# Side-chain substitutions in a minibinder against a Caulobacterales response regulatory protein

The target is a response regulatory domain-containing protein from Caulobacterales.

Target sequence: MKPPSKVMIVEDEALVAMMVEDMLGDLGCEVAGSFGAVDDALAWLDSGQPAPDGAVLDVNIGGEMVFPVAEALREQGVPFVFATGYGDLPRRGFENVEVLAKPINVGALRQAIDKFRAG

Starting minibinder sequence: DLETFTLLGVERGKSPNSLILYMRNVQTNRIFKYELFDDTTIKKLDKRTNRVEKTYKLSNRDVDMVVDAIRELAGDEYSDILDRLRRNR

All structures here are computed rather than measured, as is every verdict on whether a substitution strengthens, weakens or maintains binding.

## 1. D62Y

With the starting design as the template, what happens when D62, in the binder's first helix, becomes tyrosine?

D62Y is expected to hurt binding, so the template is unchanged. The aspartate lies against target E13, A14 and L15 and hydrogen-bonds to the backbone of A14, where a target helix begins. Tyrosine reaches target V16 but gives up A14 and the hydrogen bond. A small carboxylate suits the exposed backbone NH groups at the start of a helix, a role the ring probably cannot fill.

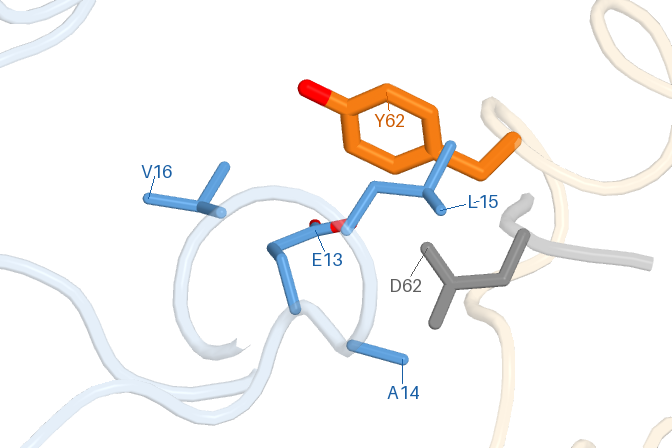
D62Y, with the old side chain in gray, the new one in orange, and target E13, A14, L15 and V16 in blue. The close-ups each come from a single predicted structure, whose polar contacts are dashed; the text goes by what most predictions agree on, which may be fewer bonds.

## 2. Q27V

How does valine compare with glutamine at binder loop position 27?

It is expected to hurt, and Q27 stays. Glutamine touches target M23 and N105 and hydrogen-bonds to the backbone of V106. Valine makes nonpolar contact with target M23 and V106, but its side chain cannot form a hydrogen bond, which is the likely cost.

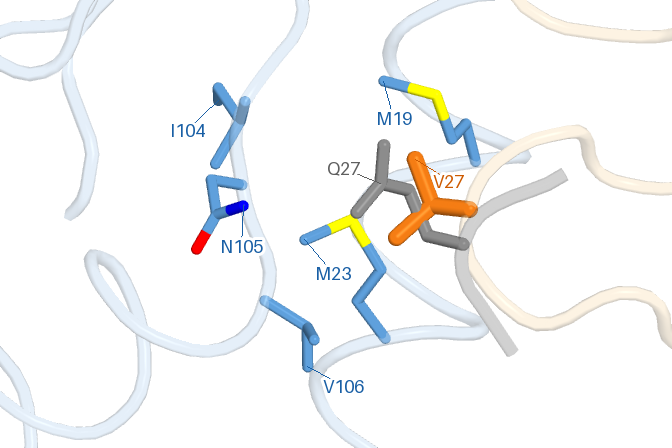
Q27V beside target M19, M23, I104, N105 and V106.

## 3. D62M

What does a flexible methionine do in place of binder D62?

This variant is expected to hurt binding and is set aside. Methionine still meets target E13 and L15 but loses A14 and its backbone hydrogen bond, while binder V66 parts from L15. Flexibility apparently does not make up for the missing carboxylate.

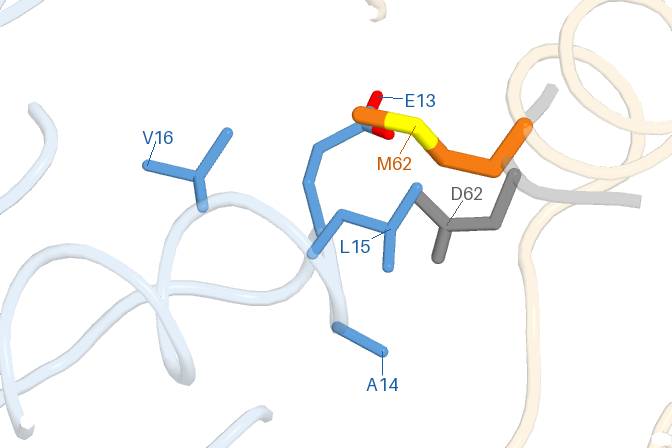
D62M with target E13, A14, L15 and V16.

## 4. D62L

Leucine is close to aspartate in shape, so how does it fare at binder position 62?

D62L is expected to hurt badly, and the template keeps D62. Leucine remains against target E13, A14 and L15, without the hydrogen bond. Tyrosine, methionine and leucine all lack that bond, suggesting that polarity matters more here than filling space. The contacts do not clearly explain why leucine costs the most.

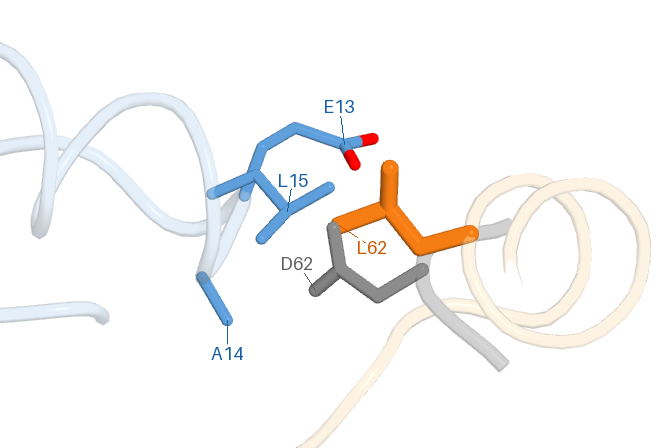
D62L next to target E13, A14 and L15.

## 5. K54A

What follows from trimming K54, on the binder's fifth strand, to alanine?

The substitution is expected to hurt severely and is dropped. Lysine rests against target E21 and forms a salt bridge with it. With alanine, the binder cannot be placed reliably on the target, so there are no new contacts to interpret. The charge pair may help fix the binder's orientation.

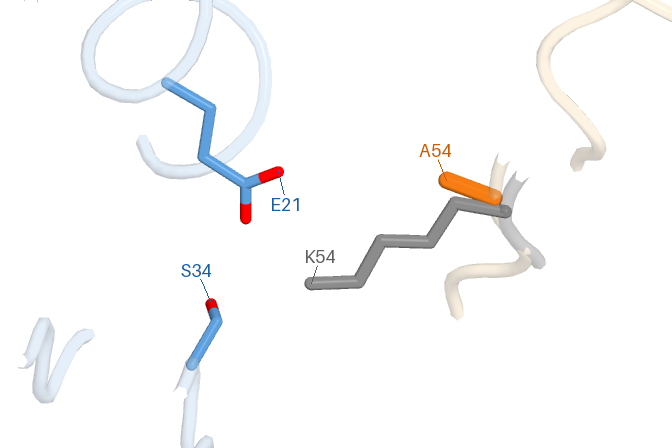
K54A with target E21 and S34.

## 6. T4P

What is the effect of proline in place of T4, in the binder's N-terminal loop?

Proline is expected to hurt, so T4 remains. Threonine contacts target V16 and M19, whereas proline contacts L15 and M19. The exchange of V16 for L15 may be unfavorable, or proline's restricted backbone may fit this loop poorly.

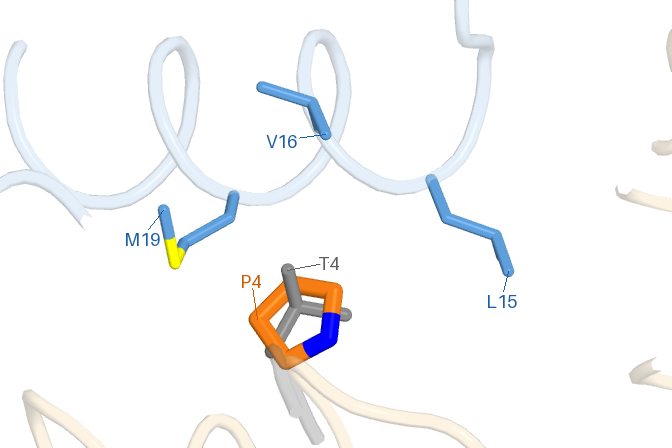
T4P near target L15, V16 and M19.

## 7. Y34F

Does it matter if Y34, on the binder's third strand, loses its hydroxyl to become phenylalanine?

Y34F is expected to help, and this variant becomes the template. Either ring sits against target M18. Elsewhere, binder T4 and F5 gain contact with target L15 and binder T28 with target D22, while binder V66 loses L15. A fully nonpolar ring plausibly suits the methionine better and lets the surrounding interface settle closer.

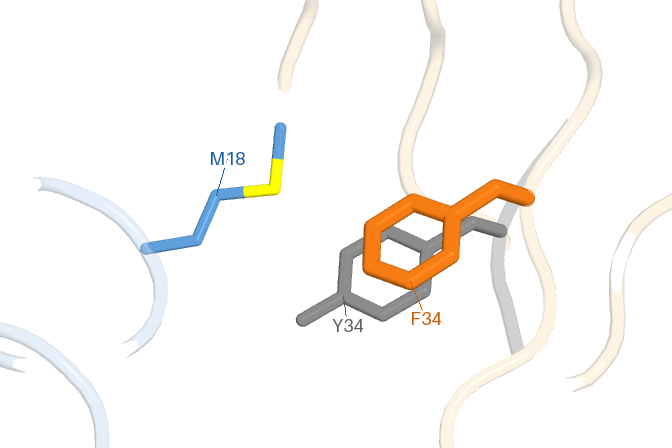
Y34F alongside target M18.

## 8. F5H

On the template carrying Y34F, how does histidine serve in place of F5 on the first strand?

F5H is expected to leave binding about the same and is not adopted. Histidine covers target L15, M18 and M19 just as phenylalanine does, and binder V66 regains L15. A compact, flat ring seems sufficient here, even a more polar one.

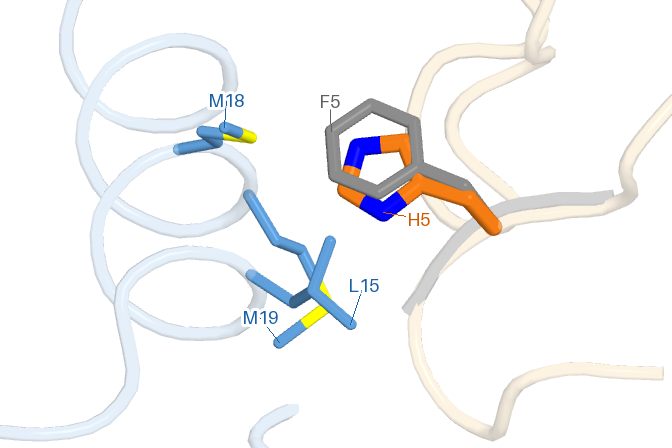
F5H among target L15, M18 and M19.

## 9. L2M

What comes of exchanging L2, in the binder's N-terminal loop, for methionine?

The exchange is expected to help, and the template now carries L2M/Y34F. Leucine only grazes target L15, while methionine settles against it, and binder V66 also comes back into contact with L15. The longer, unbranched side chain probably reaches this hydrophobic residue more easily.

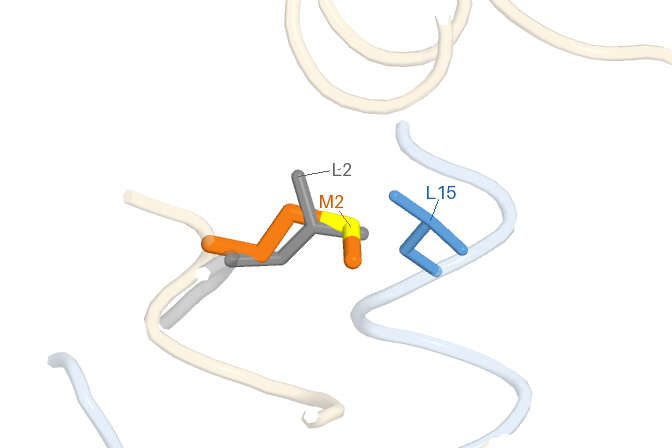
L2M beside target L15.

## 10. N25F

How does the design respond when N25, on the binder's second strand, becomes phenylalanine?

N25F is expected to hurt and is not kept. In the template, asparagine touches target M19 and hydrogen-bonds both to its backbone and to target D22. Phenylalanine lies on target M18 and M19 with neither bond, and binder F5 loses M18. The ring appears to sacrifice polar interactions while competing with a neighbor for the same surface.

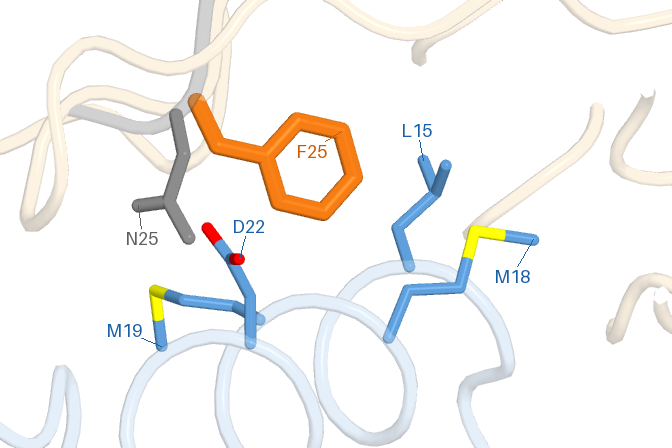
N25F with target L15, M18, M19 and D22.

## 11. F32I

What if isoleucine replaces F32 on the binder's third strand?

This is expected to hurt, leaving F32 in place. Both side chains touch target D22, but in the variant binder N25 no longer nestles against target M19, and binder D62 loses its close fit with target A14 and its hydrogen bond to the L15 backbone. The broad ring may help seat the binder so that these other contacts can form.

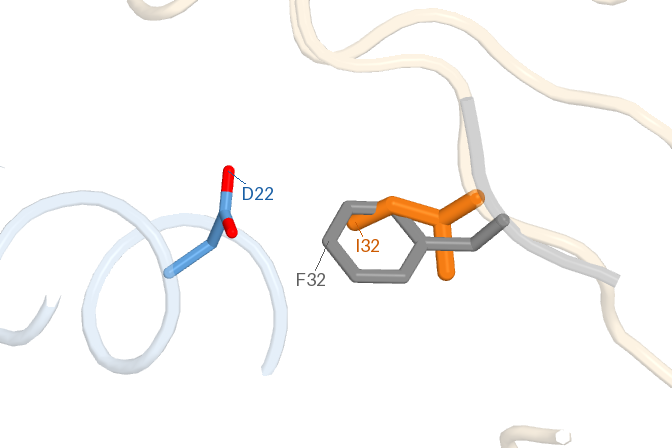
F32I next to target D22.

## 12. I42S

What does serine do in place of I42 on the binder's fourth strand?

I42S is expected to hurt greatly and is discarded. Isoleucine only brushes target M18 in the template, and serine makes no lasting target contact. However, binder T4 and F5 both lose target L15, and F5 also loses M18. The isoleucine probably supports the binder's own hydrophobic face, which a small polar residue would do poorly.

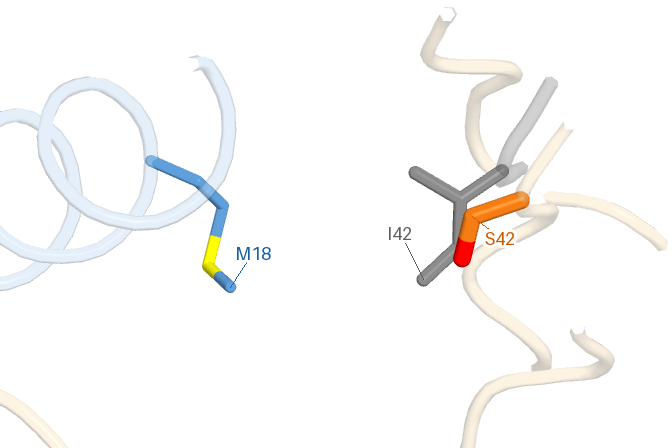
I42S near target M18.

## 13. K54Y

How does a large aromatic residue, tyrosine, perform in place of binder K54?

It is expected to hurt substantially, so K54 stays. The salt bridge to target E21 disappears, and tyrosine finds no stable partner on the target. Since alanine and tyrosine differ so much in size yet both fare badly, the missing positive charge is the likeliest common cause.

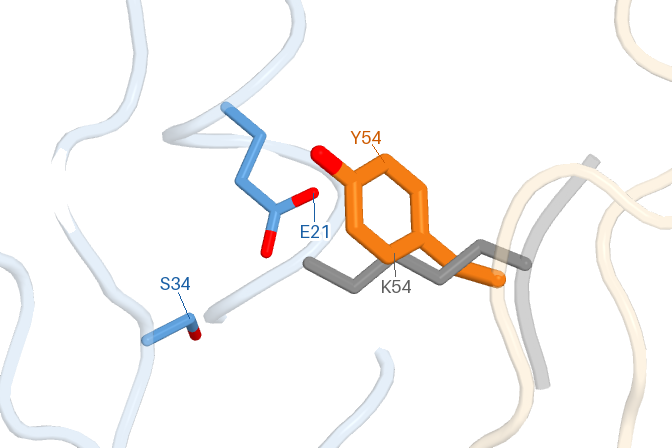
K54Y with target E21 and S34.

## 14. S59K

What is the result of putting lysine in place of S59, in the loop before the binder's first helix?

Lysine here is expected to hurt, and the template retains serine. S59 skims the acidic target residues D12 and E13, but lysine forms no salt bridge and only brushes target D12 and G36. Nearby, binder D62 loses its fit against target A14 and its bond to the L15 backbone. The longer side chain may disturb that arrangement without gaining a charge pair.

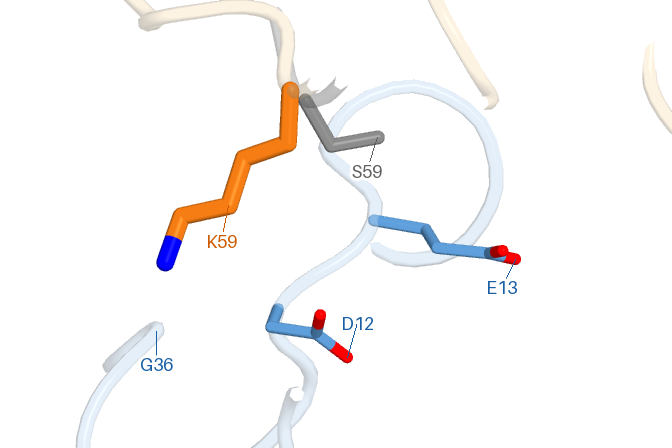
S59K near target D12, E13 and G36.

## 15. F5Y

Does it matter if binder F5 gains a hydroxyl to become tyrosine?

F5Y is expected to hurt sharply and is rejected. Tyrosine keeps the contacts with target L15, M18 and M19 and adds a hydrogen bond to the M19 backbone. Binder N25, however, loses its own bond to that backbone along with its contact with M19. Given that histidine is tolerated, the trouble is probably the protruding hydroxyl displacing N25, more than polarity itself.

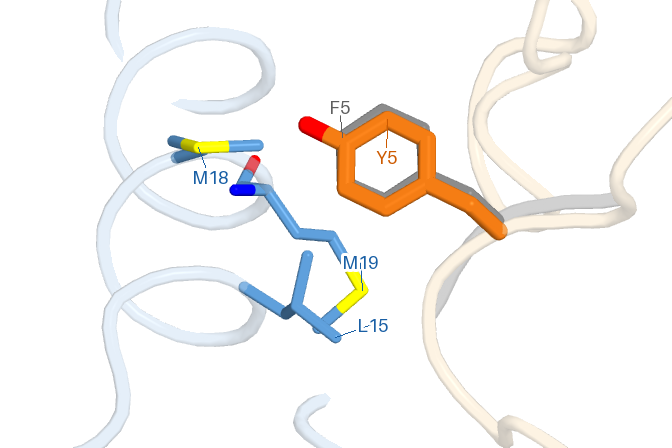
F5Y among target L15, M18 and M19.

## 16. F34A

What happens when binder F34 is shortened to alanine?

Removing the ring is expected to hurt, so F34 is retained. Alanine no longer reaches target M18, and binder F5 loses M18 as well. New polar links elsewhere, including a salt bridge from binder R61 to target D12, apparently do not compensate for uncovering the methionine.

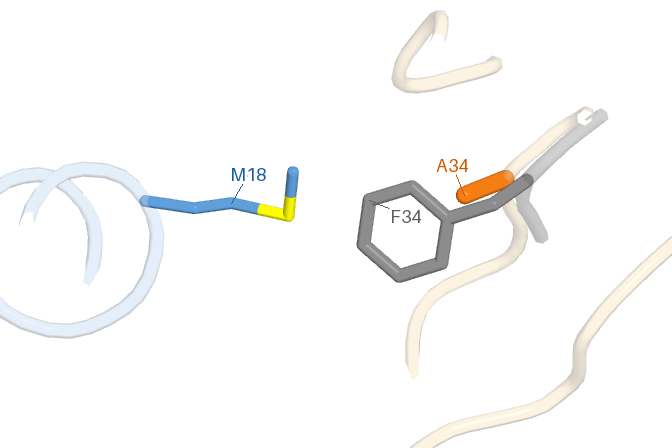
F34A alongside target M18.

## 17. I70V

How does valine compare with I70 in the binder's first helix?

No real change in binding is expected, and the template stays as it is. Neither residue makes sustained contact with the target. Binder V66 slips away from target L15, which suggests that this contact is dispensable on its own.

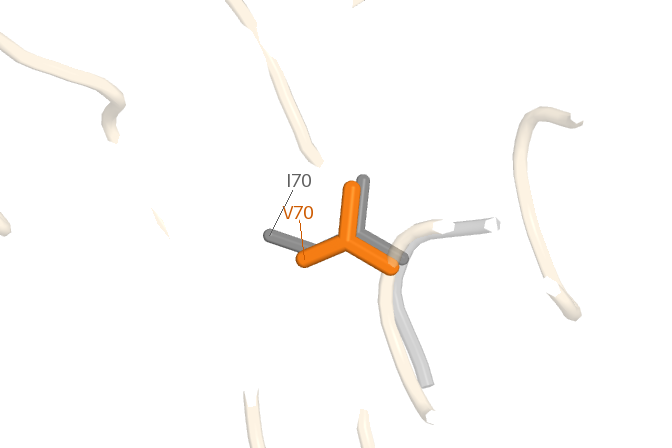
I70V, with no target residue close enough to be drawn.

## 18. Y56H

What does histidine do in place of Y56 on the binder's fifth strand?

Y56H is expected to hurt heavily and is not carried forward. Tyrosine spans target A14, M18 and E21 and hydrogen-bonds to E21. Histidine keeps A14 and M18 but loses E21, and binder D62 loses its bond to the target L15 backbone. Tyrosine's length and hydroxyl probably let it join the nonpolar patch to its acidic edge.

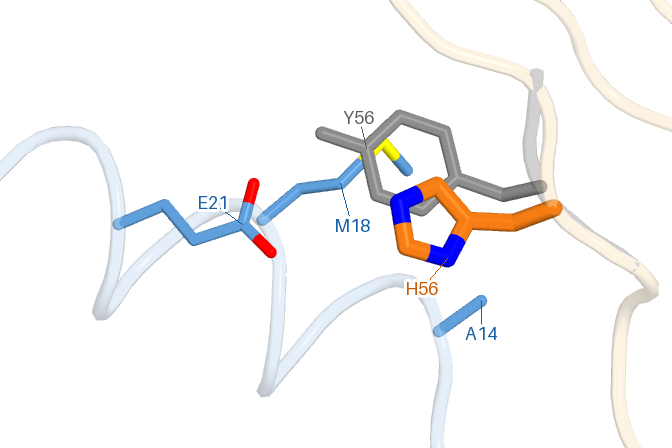
Y56H with target A14, M18 and E21.

## 19. T4F

How does phenylalanine fare in place of binder T4?

This variant is expected to hurt considerably, and T4 is kept. The template's threonine touches target L15, V16 and M19, while phenylalanine trades L15 for target P103. Binder N25 and D62 also lose their hydrogen bonds to the backbones of target M19 and L15, respectively. The bulky ring may wedge the two surfaces out of alignment.

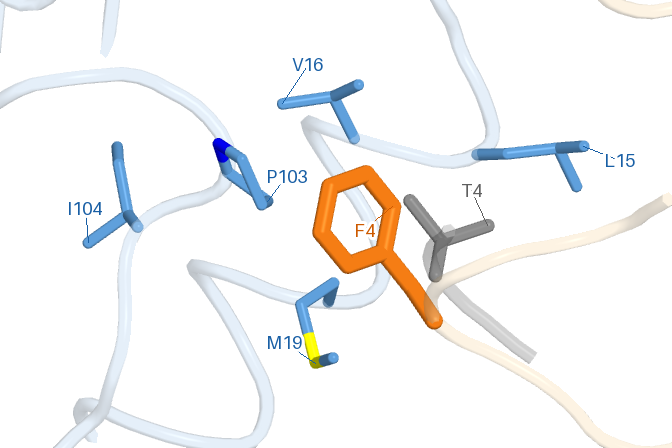
T4F amid target L15, V16, M19, P103 and I104.

## The resulting design

The best design carries L2M/Y34F. It is predicted to bind far better than the starting design, and its interface is modelled with confidence.

Final sequence: DMETFTLLGVERGKSPNSLILYMRNVQTNRIFKFELFDDTTIKKLDKRTNRVEKTYKLSNRDVDMVVDAIRELAGDEYSDILDRLRRNR

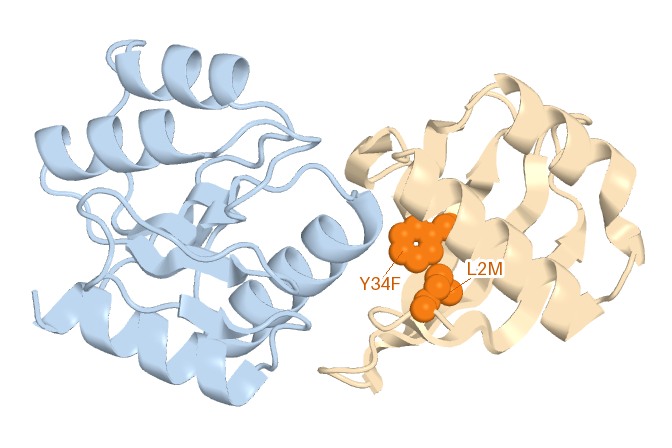
The whole final complex, with the target in pale blue, the binder in pale orange and the L2M/Y34F side chains as orange spheres.

## What this target wants from a binder

The predictions favor well-fitted, largely nonpolar cover over target L15, V16, M18 and M19. On the binder, that means methionine at position 2, a small threonine at 4, phenylalanine or histidine at 5, and phenylalanine at 34. Binder F32 and I42 are also preferred, probably in part because they support other contacts.

Around this patch, the predictions favor polar partners for the target's acidic side chains. Binder K54 and Y56 engage target E21, and replacing either is very costly. Binder N25 and T28 hydrogen-bond to target D22, binder R30 pairs with target D22 and D26, and binder R61 pairs with target E13, although no variant tests T28, R30 or R61. Hydrogen bonds to the target's backbone also appear important: binder D62 to A14 and L15, binder N25 to M19, and binder Q27 to V106.

The predictions argue against replacing these backbone-binding residues with hydrophobic ones. They also disfavor proline or a bulky ring at binder position 4, tyrosine at 5 or 34, small side chains at 34 or 42, and lysine at 59. A new contact is unlikely to help if it displaces a hydrogen bond that is already well placed.